The target was an AsmA domain-containing protein from Paenibacillus, possibly a single domain of it: MNRSWWIGAALVVTAASALLLPRMEILQSSPKAASGTVETFSQRTDKLVLGEGNLVDALGSISFHLPIGSVSWEEGVLSLDLKVTDTAVRPGDVYADMSNALSFAFRNTENANQVLLRIMAEDRWIGSSRLLLAADARRSELTPELLEELENAGNIPLPPSLKSALRISETSLWKNQFIVP

The starting design was a 94-residue minibinder: SDVTTRTVRTSEGTFVVTRDRSPDDPDDIFVIHRGASSEPVVLSEDDARRIAAAAGLDDDSPDARRLRELLQRDASASPLRSDGDIPFYFTVDQ

Predicted structure:
Amino acid sequence: MNRSWWIGAALVVTAASALLLPRMEILQSSPKAASGTVETFSQRTDKLVLGEGNLVDALGSISFHLPIGSVSWEEGVLSLDLKVTDTAVRPGDVYADMSNALSFAFRNTENANQVLLRIMAEDRWIGSSRLLLAADARRSELTPELLEELENAGNIPLPPSLKSALRISETSLWKNQFIVP
Amino acid sequence: SDVTTRTVRTSEGTFVVTRDRSPDDPDDIFVIHRGASSEPVVLSEDDARRIAAAAGLDDDSPDARRLRELLQRDASASPLRSDGDIPFYFTVDQ
């Protein structure tokens, strides 16, 4: 069975989006605490061996502000696209979702060694998308302190040291319309 | 979608090539090595040509030559190695 970041990942994103939207609306607690009571439980320190067979369930359990656009796995590399579909999304929401994804991969799995994150702007009217950010995070280069710094960065530009550590590339669209130095 | 993504398998591993086409701005191109190695990754000229082609660059264009030179120096370079210039992120004038 062919497993290249393929059709299954796309189907998961659709289902996960439907499940996540109701949960995000009911947020019985603050975004930091209760939005993922079950998902917080699934992010415990238990080490998971990530693979194509459990990728969907693992990523679908994470409480993101942004809908998942796609997810794939190959030989220690997790690839994850998150979508910005709402103009009310702030830079801090993006940074928090990035930190949550990286924390899951590096703290809660034993075999994810690299995370390729892409933040995509999506125009719902015409279905087109644009790239905002790309990150190439490596387990060997990341520390809990860097994840905390990313999570708490707020609605300001990321410090150069943090961008270097996460190998973040910002597009012109991100710089000109979401973060102005 | 204005974003295209292609995967290129090379002797040094798999590369993800993303191009964000813009009607009003230069295109942004990202080339990322899928690998956990912290060591520099140096591509052959043939592999570098295949990546530039996947990015949609004409082989004899200045942008293709610049990308190939970067890939033959260190295809795994950090975005901040060039202090504000990202070796595998650059814009293409339209």
């Amino acid at each position: 069975m062919n497993r290249s970041w393929w059709i299954g990942a796309a189907l998961v994103v659709t289902a996960a989006s439907a499940l996540l939207l109701p949960r995000m609306e009911i947020l019985q607690s603050s975004p930091k605490a209760a939005s993922g009571t079950v998902e917080t439980f699934s992010q415990r320190t238990d080490k998971l061996v990530l693979g194509e067979g459990n990728l969907v369930d693992a990523l679908g359990s994470i409480s993101f502000h942004l809908p998942i656009g796609s997810v794939s796995w190959e030989e220690g590399v997790l690839s994850l696209d998150l979508k910005v579909t709402d103009t009310a999304v702030r830079p801090g929401d993006v940074y928090a979702d990035m930190s949550n994804a990286l924390s899951f991969a590096f703290r809660n799995t034993e075999n994810a060694n690299q995370v390729l994150l892409r933040i995509m702007a999506e125009d719902r009217w015409i279905g087109s998308s644009r790239l905002l950010l790309a990150a190439d995070a490596r387990r060997s280069e990341l520390t809990p302190e860097l994840l905390e710094e990313l999570e708490n960065a707020g609605n300001i530009p990321l410090p150069p040291s943090l961008k270097s550590a996460l190998r973040i590339s910002e597009t012109s669209l991100w710089k000109n319309q979401f973060i102005v130095p | 979608s204005d974003v295209t993504t292609r995967t290129v398998r090379t002797s040094e591993g798999t590369f993800v090539v993303t191009r964000d086409r813009s009607p009003d701005d230069p295109d942004d191109i990202f080339v990322i090595h899928r690998g956990a190695s912290s060591e520099p990754v140096v591509l052959s000229e043939d592999d570098a040509r295949r990546i530039a082609a996947a990015a949609g660059l004409d082989d004899d264009s200045p942008d293709a030559r610049r990308l190939r030179e970067l890939l033959q120096r260190d295809a795994s370079a950090s975005p901040l190695r060039s202090d504000g210039d990202i070796p595998f992120y650059f814009t293409v004038d339209q």

The site lay mainly on target strands, where nonpolar V77, L116, M120 and L131 sat among polar and charged residues such as E74, Q114, R118, R130, R138 and S169. Helical target residues, including S172, K175 and N176, also formed part of it. All structures and binding effects described here came from computation, not measurement. Each design was compared with its parent, the best design up to that point. The first parent was the starting design, which could not be placed reliably on the target.

In design 1, the predicted effect of D20Y/L80V was a reduction in binding. An aromatic ring replaced an acid on the binder's second strand, and a loop leucine was shortened. Neither parent nor variant had a dependable pose, so contacts could not explain the loss.

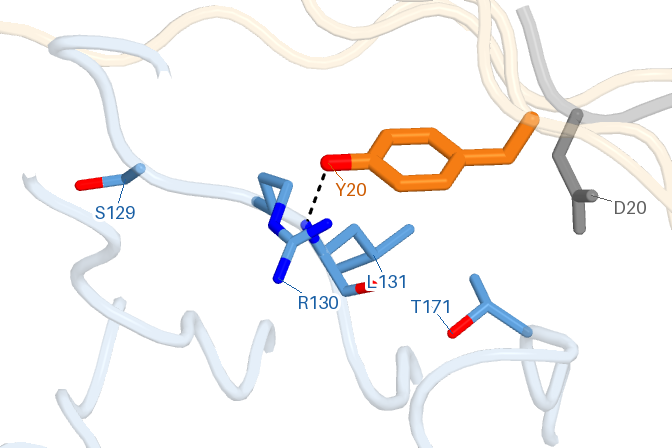
D20Y is shown near target S129, R130, L131 and T171, with the old side chain gray, the new one orange and target residues blue. These views use one predicted model apiece and draw its polar contacts as dashes; the description keeps to bonds found in a majority of the models.

Carrying D20Q/A36E, design 2 was predicted to bind worse than the parent. The same strand acid became a neutral amide, while a loop gained a negative charge. The binding mode remained unresolved.

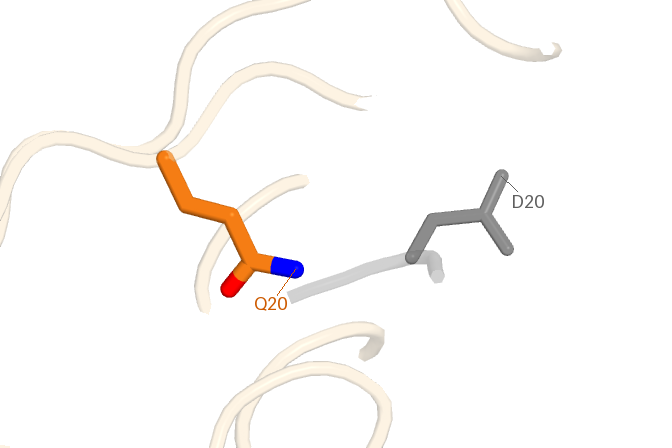
D20Q is shown with no target residue close enough to draw.

The computed affinity of design 3, H33A/P79W, came out behind the parent's. The third strand lost an imidazole, and a rigid loop proline gave way to a bulky indole, again without a trustworthy interface to interpret.

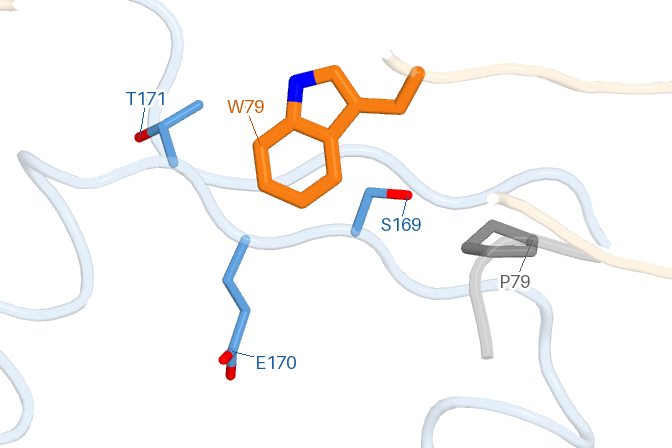
P79W is shown beside target S169, E170 and T171.

In design 4, F30V/H33L reduced predicted binding. Both mutations exchanged rings on the third strand for aliphatic side chains, and the binder's position stayed uncertain.

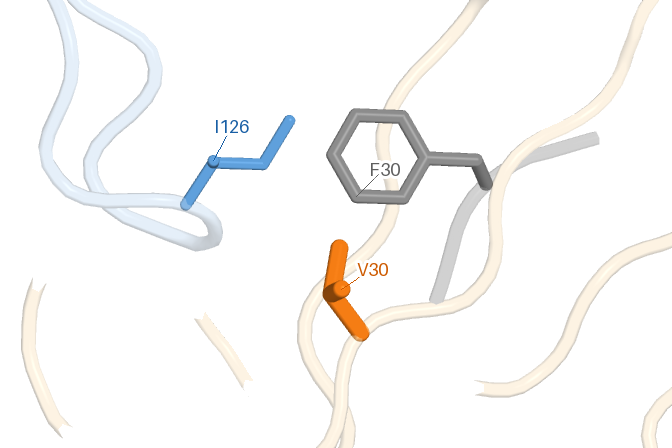
F30V is shown with target I126.

With G35Y/I86S, design 5 was expected to bind less well than the parent. One loop traded a flexible glycine for tyrosine, and another a hydrophobic side chain for a small polar one. No clear pose emerged, and the starting design remained the parent.

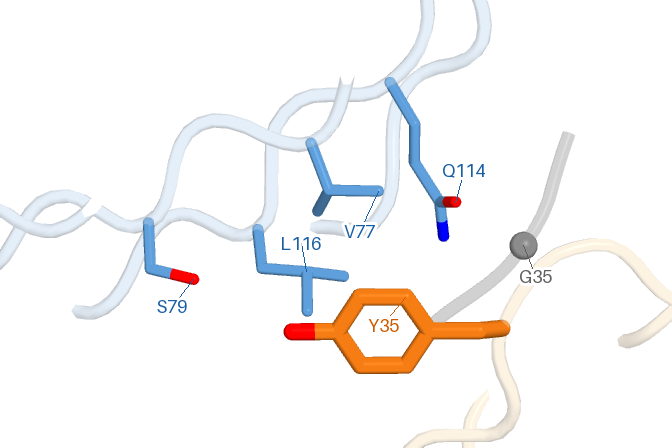
G35Y is shown near target V77, S79, Q114 and L116.

The modelled affinity of design 6, D25E/Y89F, came out ahead of the parent's. The binder now took a defined position, in which E25 grazed target S172 and N176, and F89 rested against target S169. Glutamate's extra methylene may have brought the acid within reach of polar partners, while losing the tyrosine hydroxyl may have eased packing of the ring. The two loop mutations could not be credited separately, and both were carried forward in the new parent.

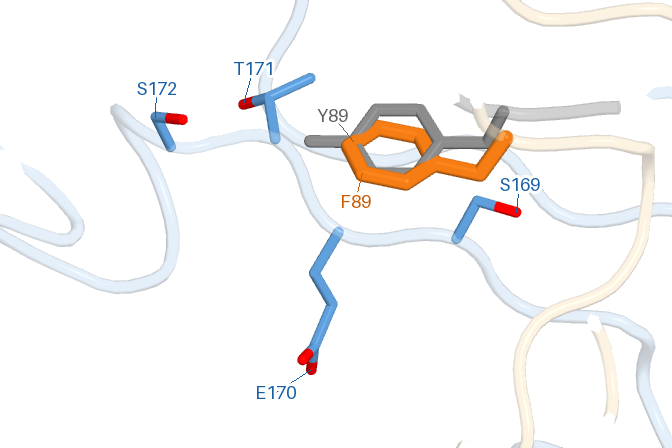
Y89F is shown with target S169, E170, T171 and S172.

The predicted effect of F30H/S76A in design 7 was a large reduction in binding. In the parent, F30 on the third strand lay against target L131, S169 and T171, whereas loop residue S76 only brushed target R167. The variant lost its defined pose. The smaller, more polar histidine may have suited that patch poorly, although the loss of the serine hydroxyl could also have contributed.

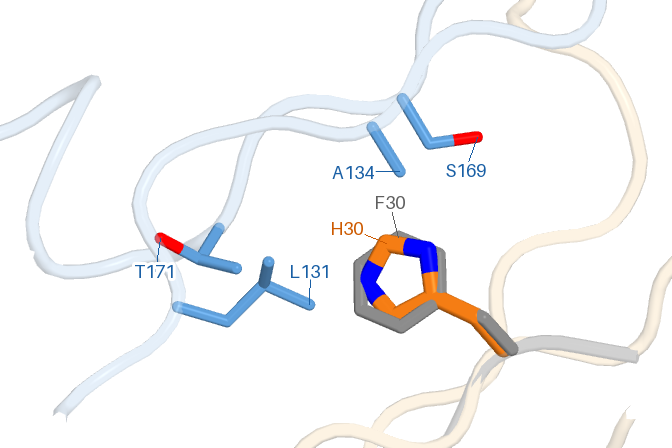
F30H is shown among target L131, A134, S169 and T171.

Carrying I86L/P87F, design 8 was predicted to bind far worse than the parent. In this binder loop, I86 had made no persistent contact and P87 only a marginal one with target S169. Such slight contacts did not explain why the variant could no longer be placed; the proline may have helped shape the loop leading to F89.

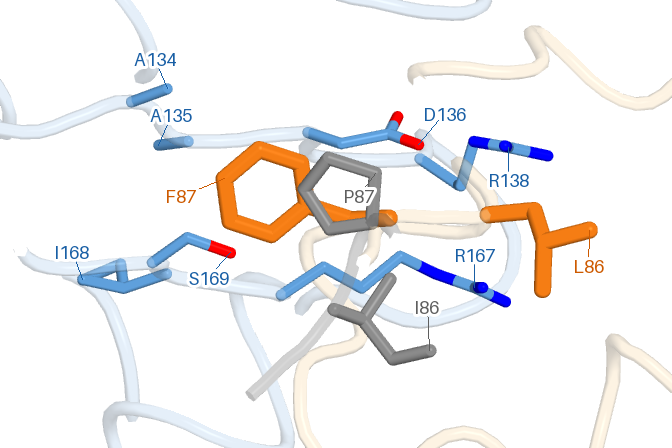
I86L/P87F is shown near target D136, R138, R167 and S169.

The computed affinity of design 9, F30V/A36S, fell far behind the parent's. Binder F30 had covered target L131, S169 and T171, and loop residue A36 had lightly met target Q114 and R138. The variant had no reliable pose. Valine is hydrophobic but small, so this result and design 7 suggested a need for a broad nonpolar ring, though neither changed F30 alone.

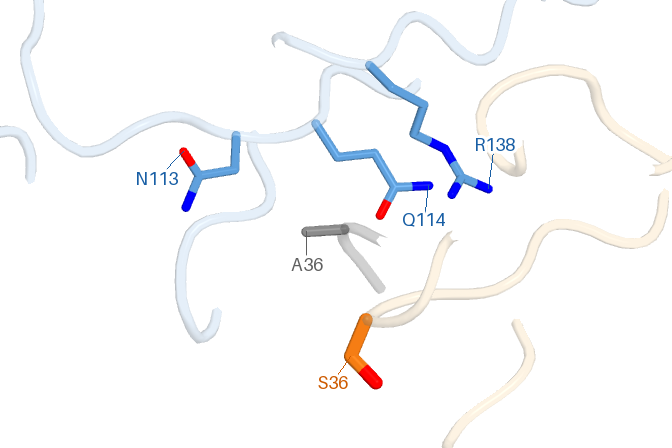
A36S is shown beside target N113, Q114 and R138.

In design 10, D20E/H33P sharply reduced predicted binding. Binder D20 had formed a salt bridge with target R130 and packed against target L131, while H33 had skimmed target Q114 and R138. The variant's placement was uncertain. Glutamate kept the charge but may have overreached, and proline, which lacks a backbone NH, may have distorted the third strand.

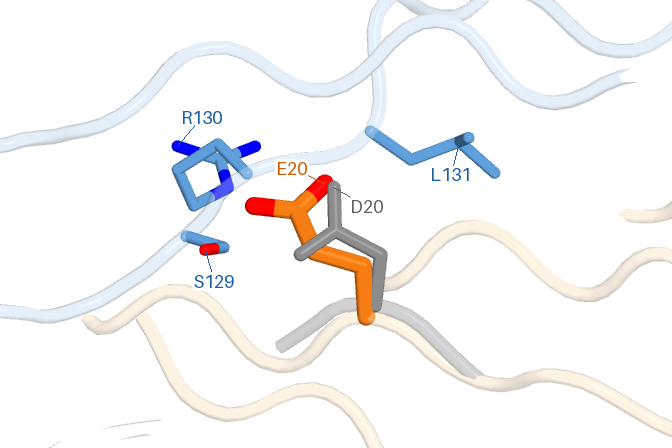
D20E is shown with target S129, R130 and L131.

With E25N/I86E, design 11 was expected to bind worse than the parent. Binder position 25, previously just within reach of target S172 and N176, lost both length and charge, and an acid replaced I86, which had no lasting target partner. The pose became unreliable, and either loop mutation could have been responsible.

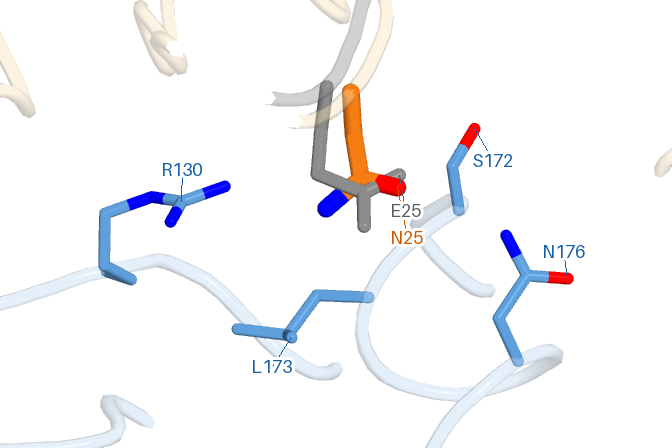
E25N is shown near target R130, S172, L173 and N176.

The modelled affinity of design 12, E25P/S37Q, came out far behind the parent's. Both loop residues had made glancing contacts, E25 with target S172 and N176, and S37 with target R138. No dependable pose remained. Proline may have constrained its loop while removing a hydrogen-bond acceptor, but the larger glutamine was a possible cause as well.

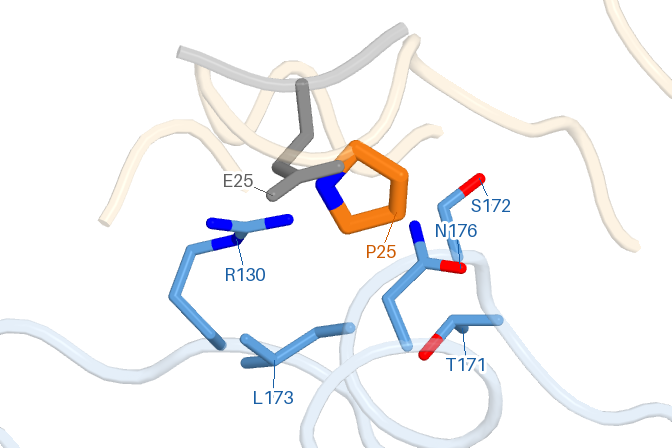
E25P is shown with target R130, T171, S172 and N176.

The effect of S22E/E25D in design 13 was a large loss of predicted binding. Loop residue S22 had only grazed target R130, and placing an acid there while restoring the starting aspartate at 25 left the binder without a defined position. Together with designs 11 and 12, this was consistent with a need for glutamate's reach at 25, although each carried a second mutation.

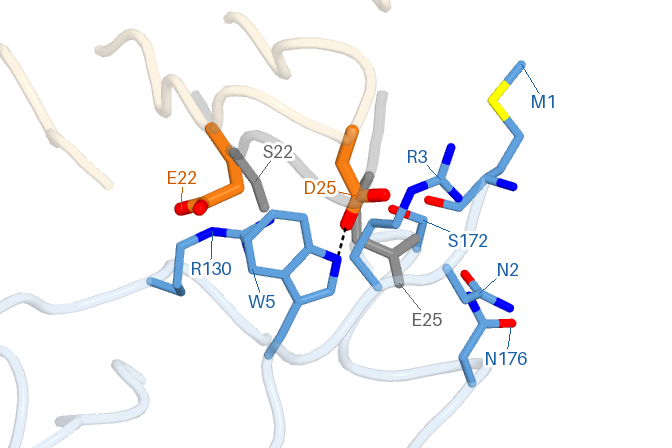
S22E/E25D is shown with target residues including R130, S172 and N176.

Carrying I32T/F88D, design 14 was predicted to bind far better than the parent. On the third strand, T32 packed against target L116 as the similarly branched isoleucine had, and loop position 88 made no persistent contact before or after. The binder shifted, however, so that F30 reached target A134 and the backbones of A36 and S76 hydrogen-bonded to target Q114 and R138, respectively. Replacing an unengaged aromatic ring with a readily solvated acid may have favored this arrangement, but contacts at the mutated positions did not explain the gain. This design became the parent.

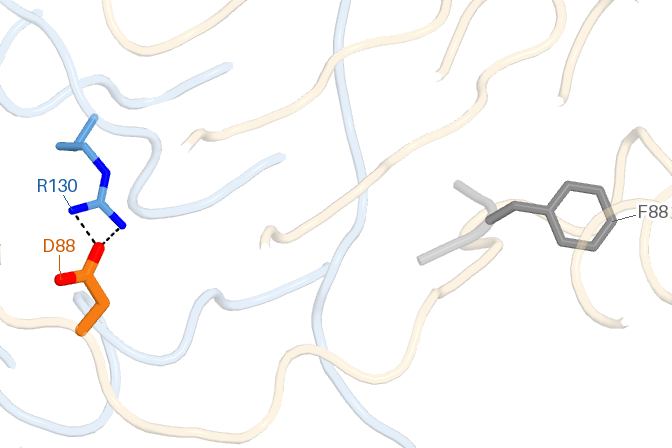
F88D is shown with target R130.

The computed affinity of design 15, L80P/F90Y, trailed the parent's by a wide margin. Neither L80, in a loop, nor F90, on the fourth strand, had consistently touched the target, yet the variant could not be placed reliably. An indirect effect on the binder's own conformation was plausible.

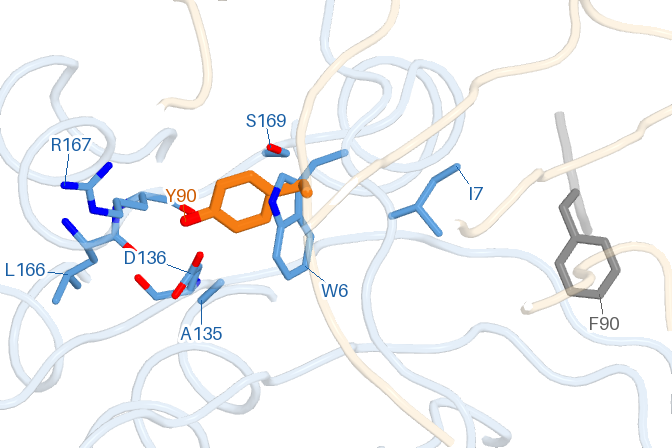
F90Y is shown with target residues including D136, L166, R167 and S169.

In design 16, D28I/G84S lowered predicted binding. On the third strand, D28 had lightly touched target T171 and S172, whereas I28 packed against T171 alone; loop position 84 had no steady partner in either design. The binder moved, and F30 lost its contact with target S169. The added hydrophobic packing may thus have come at the cost of the fit nearby.

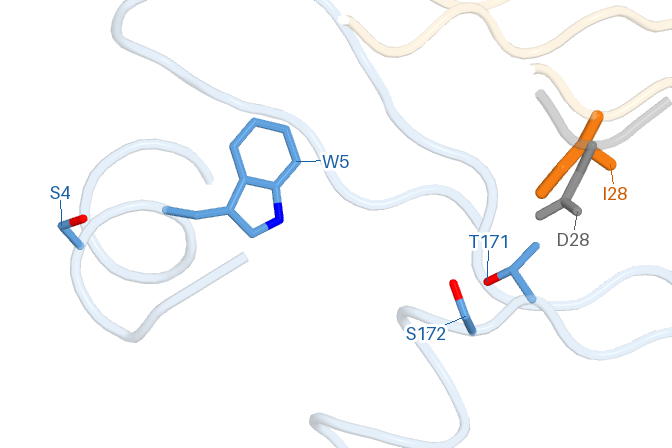
D28I is shown near target S4, W5, T171 and S172.

With R34K/T91S, design 17 was expected to bind better than the parent. Loop residue R34 had formed a salt bridge with target E74, packed against target V77 and hydrogen-bonded to target S79. K34 kept the E74 and V77 contacts, gave up the hydrogen bond and added packing against target L116. The pose also shifted, bringing the backbone of binder R21 into a hydrogen bond with target R130. The slimmer lysine may have fitted this nonpolar patch better while preserving the charge pair, although T91S, on the fourth strand and without steady target contact, could have helped indirectly. Both mutations were kept.

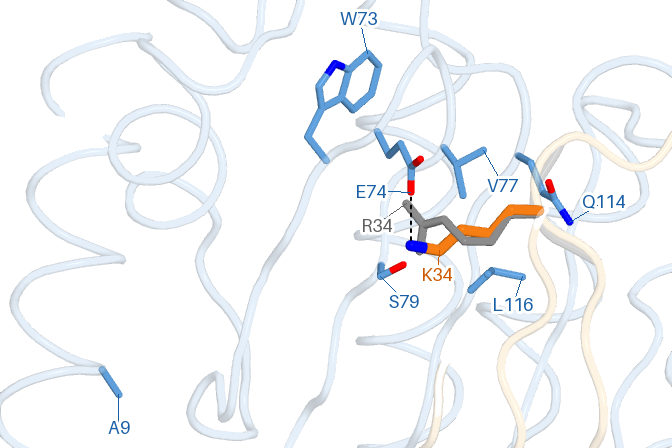
R34K is shown among target E74, V77, S79, Q114 and L116.

Design 17 was the best overall, carrying D25E/I32T/R34K/F88D/Y89F/T91S, and was predicted to bind far better than the starting design. Its sequence was: SDVTTRTVRTSEGTFVVTRDRSPDEPDDIFVTHKGASSEPVVLSEDDARRIAAAAGLDDDSPDARRLRELLQRDASASPLRSDGDIPDFFSVDQ

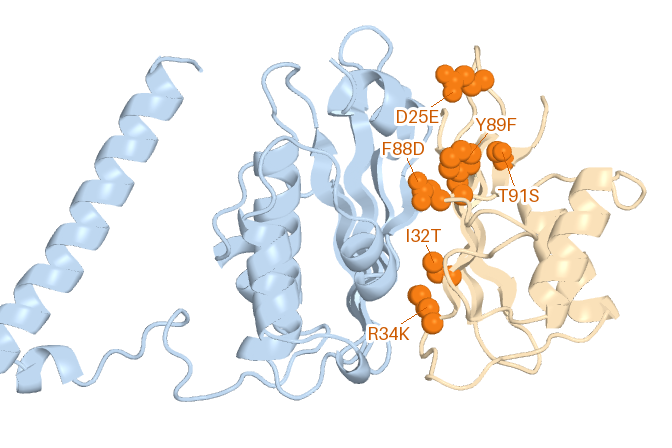
The final complex is shown with the target pale blue, the binder pale orange and side chains that differ from the start as orange spheres.

The final interface was modelled with confidence, and the predictions favored a binder that paired with the target's charges: aspartates at 20 and 88 opposite target R130 and K175, and lysine at 34 opposite target E74. Glutamate at 25 hydrogen-bonded to target S172 and N176, and aspartate at 28 to the backbone of target S172. For packing, they favored phenylalanine at 30 against target S169, phenylalanine at 89 against target E170 and T171, and a branched side chain, here threonine, at 32 against target L116.

Among binder positions never varied, V3 lay against target M120 and L131, the hydroxyl-bearing T5 and T18 hydrogen-bonded to target R118, and S78 to target D136. The binder's backbone at 33, 35–37 and 76–78 engaged target Q114, R138 and R167, suggesting that main-chain shape also mattered.

With the caveat that mutations were always tested in pairs, the predictions argued against replacing D20, shortening E25, making F30 smaller or more polar, and putting a hydrophobic residue at 28. They also disfavored introducing proline at 25, 33 or 80, or removing it from 79 or 87.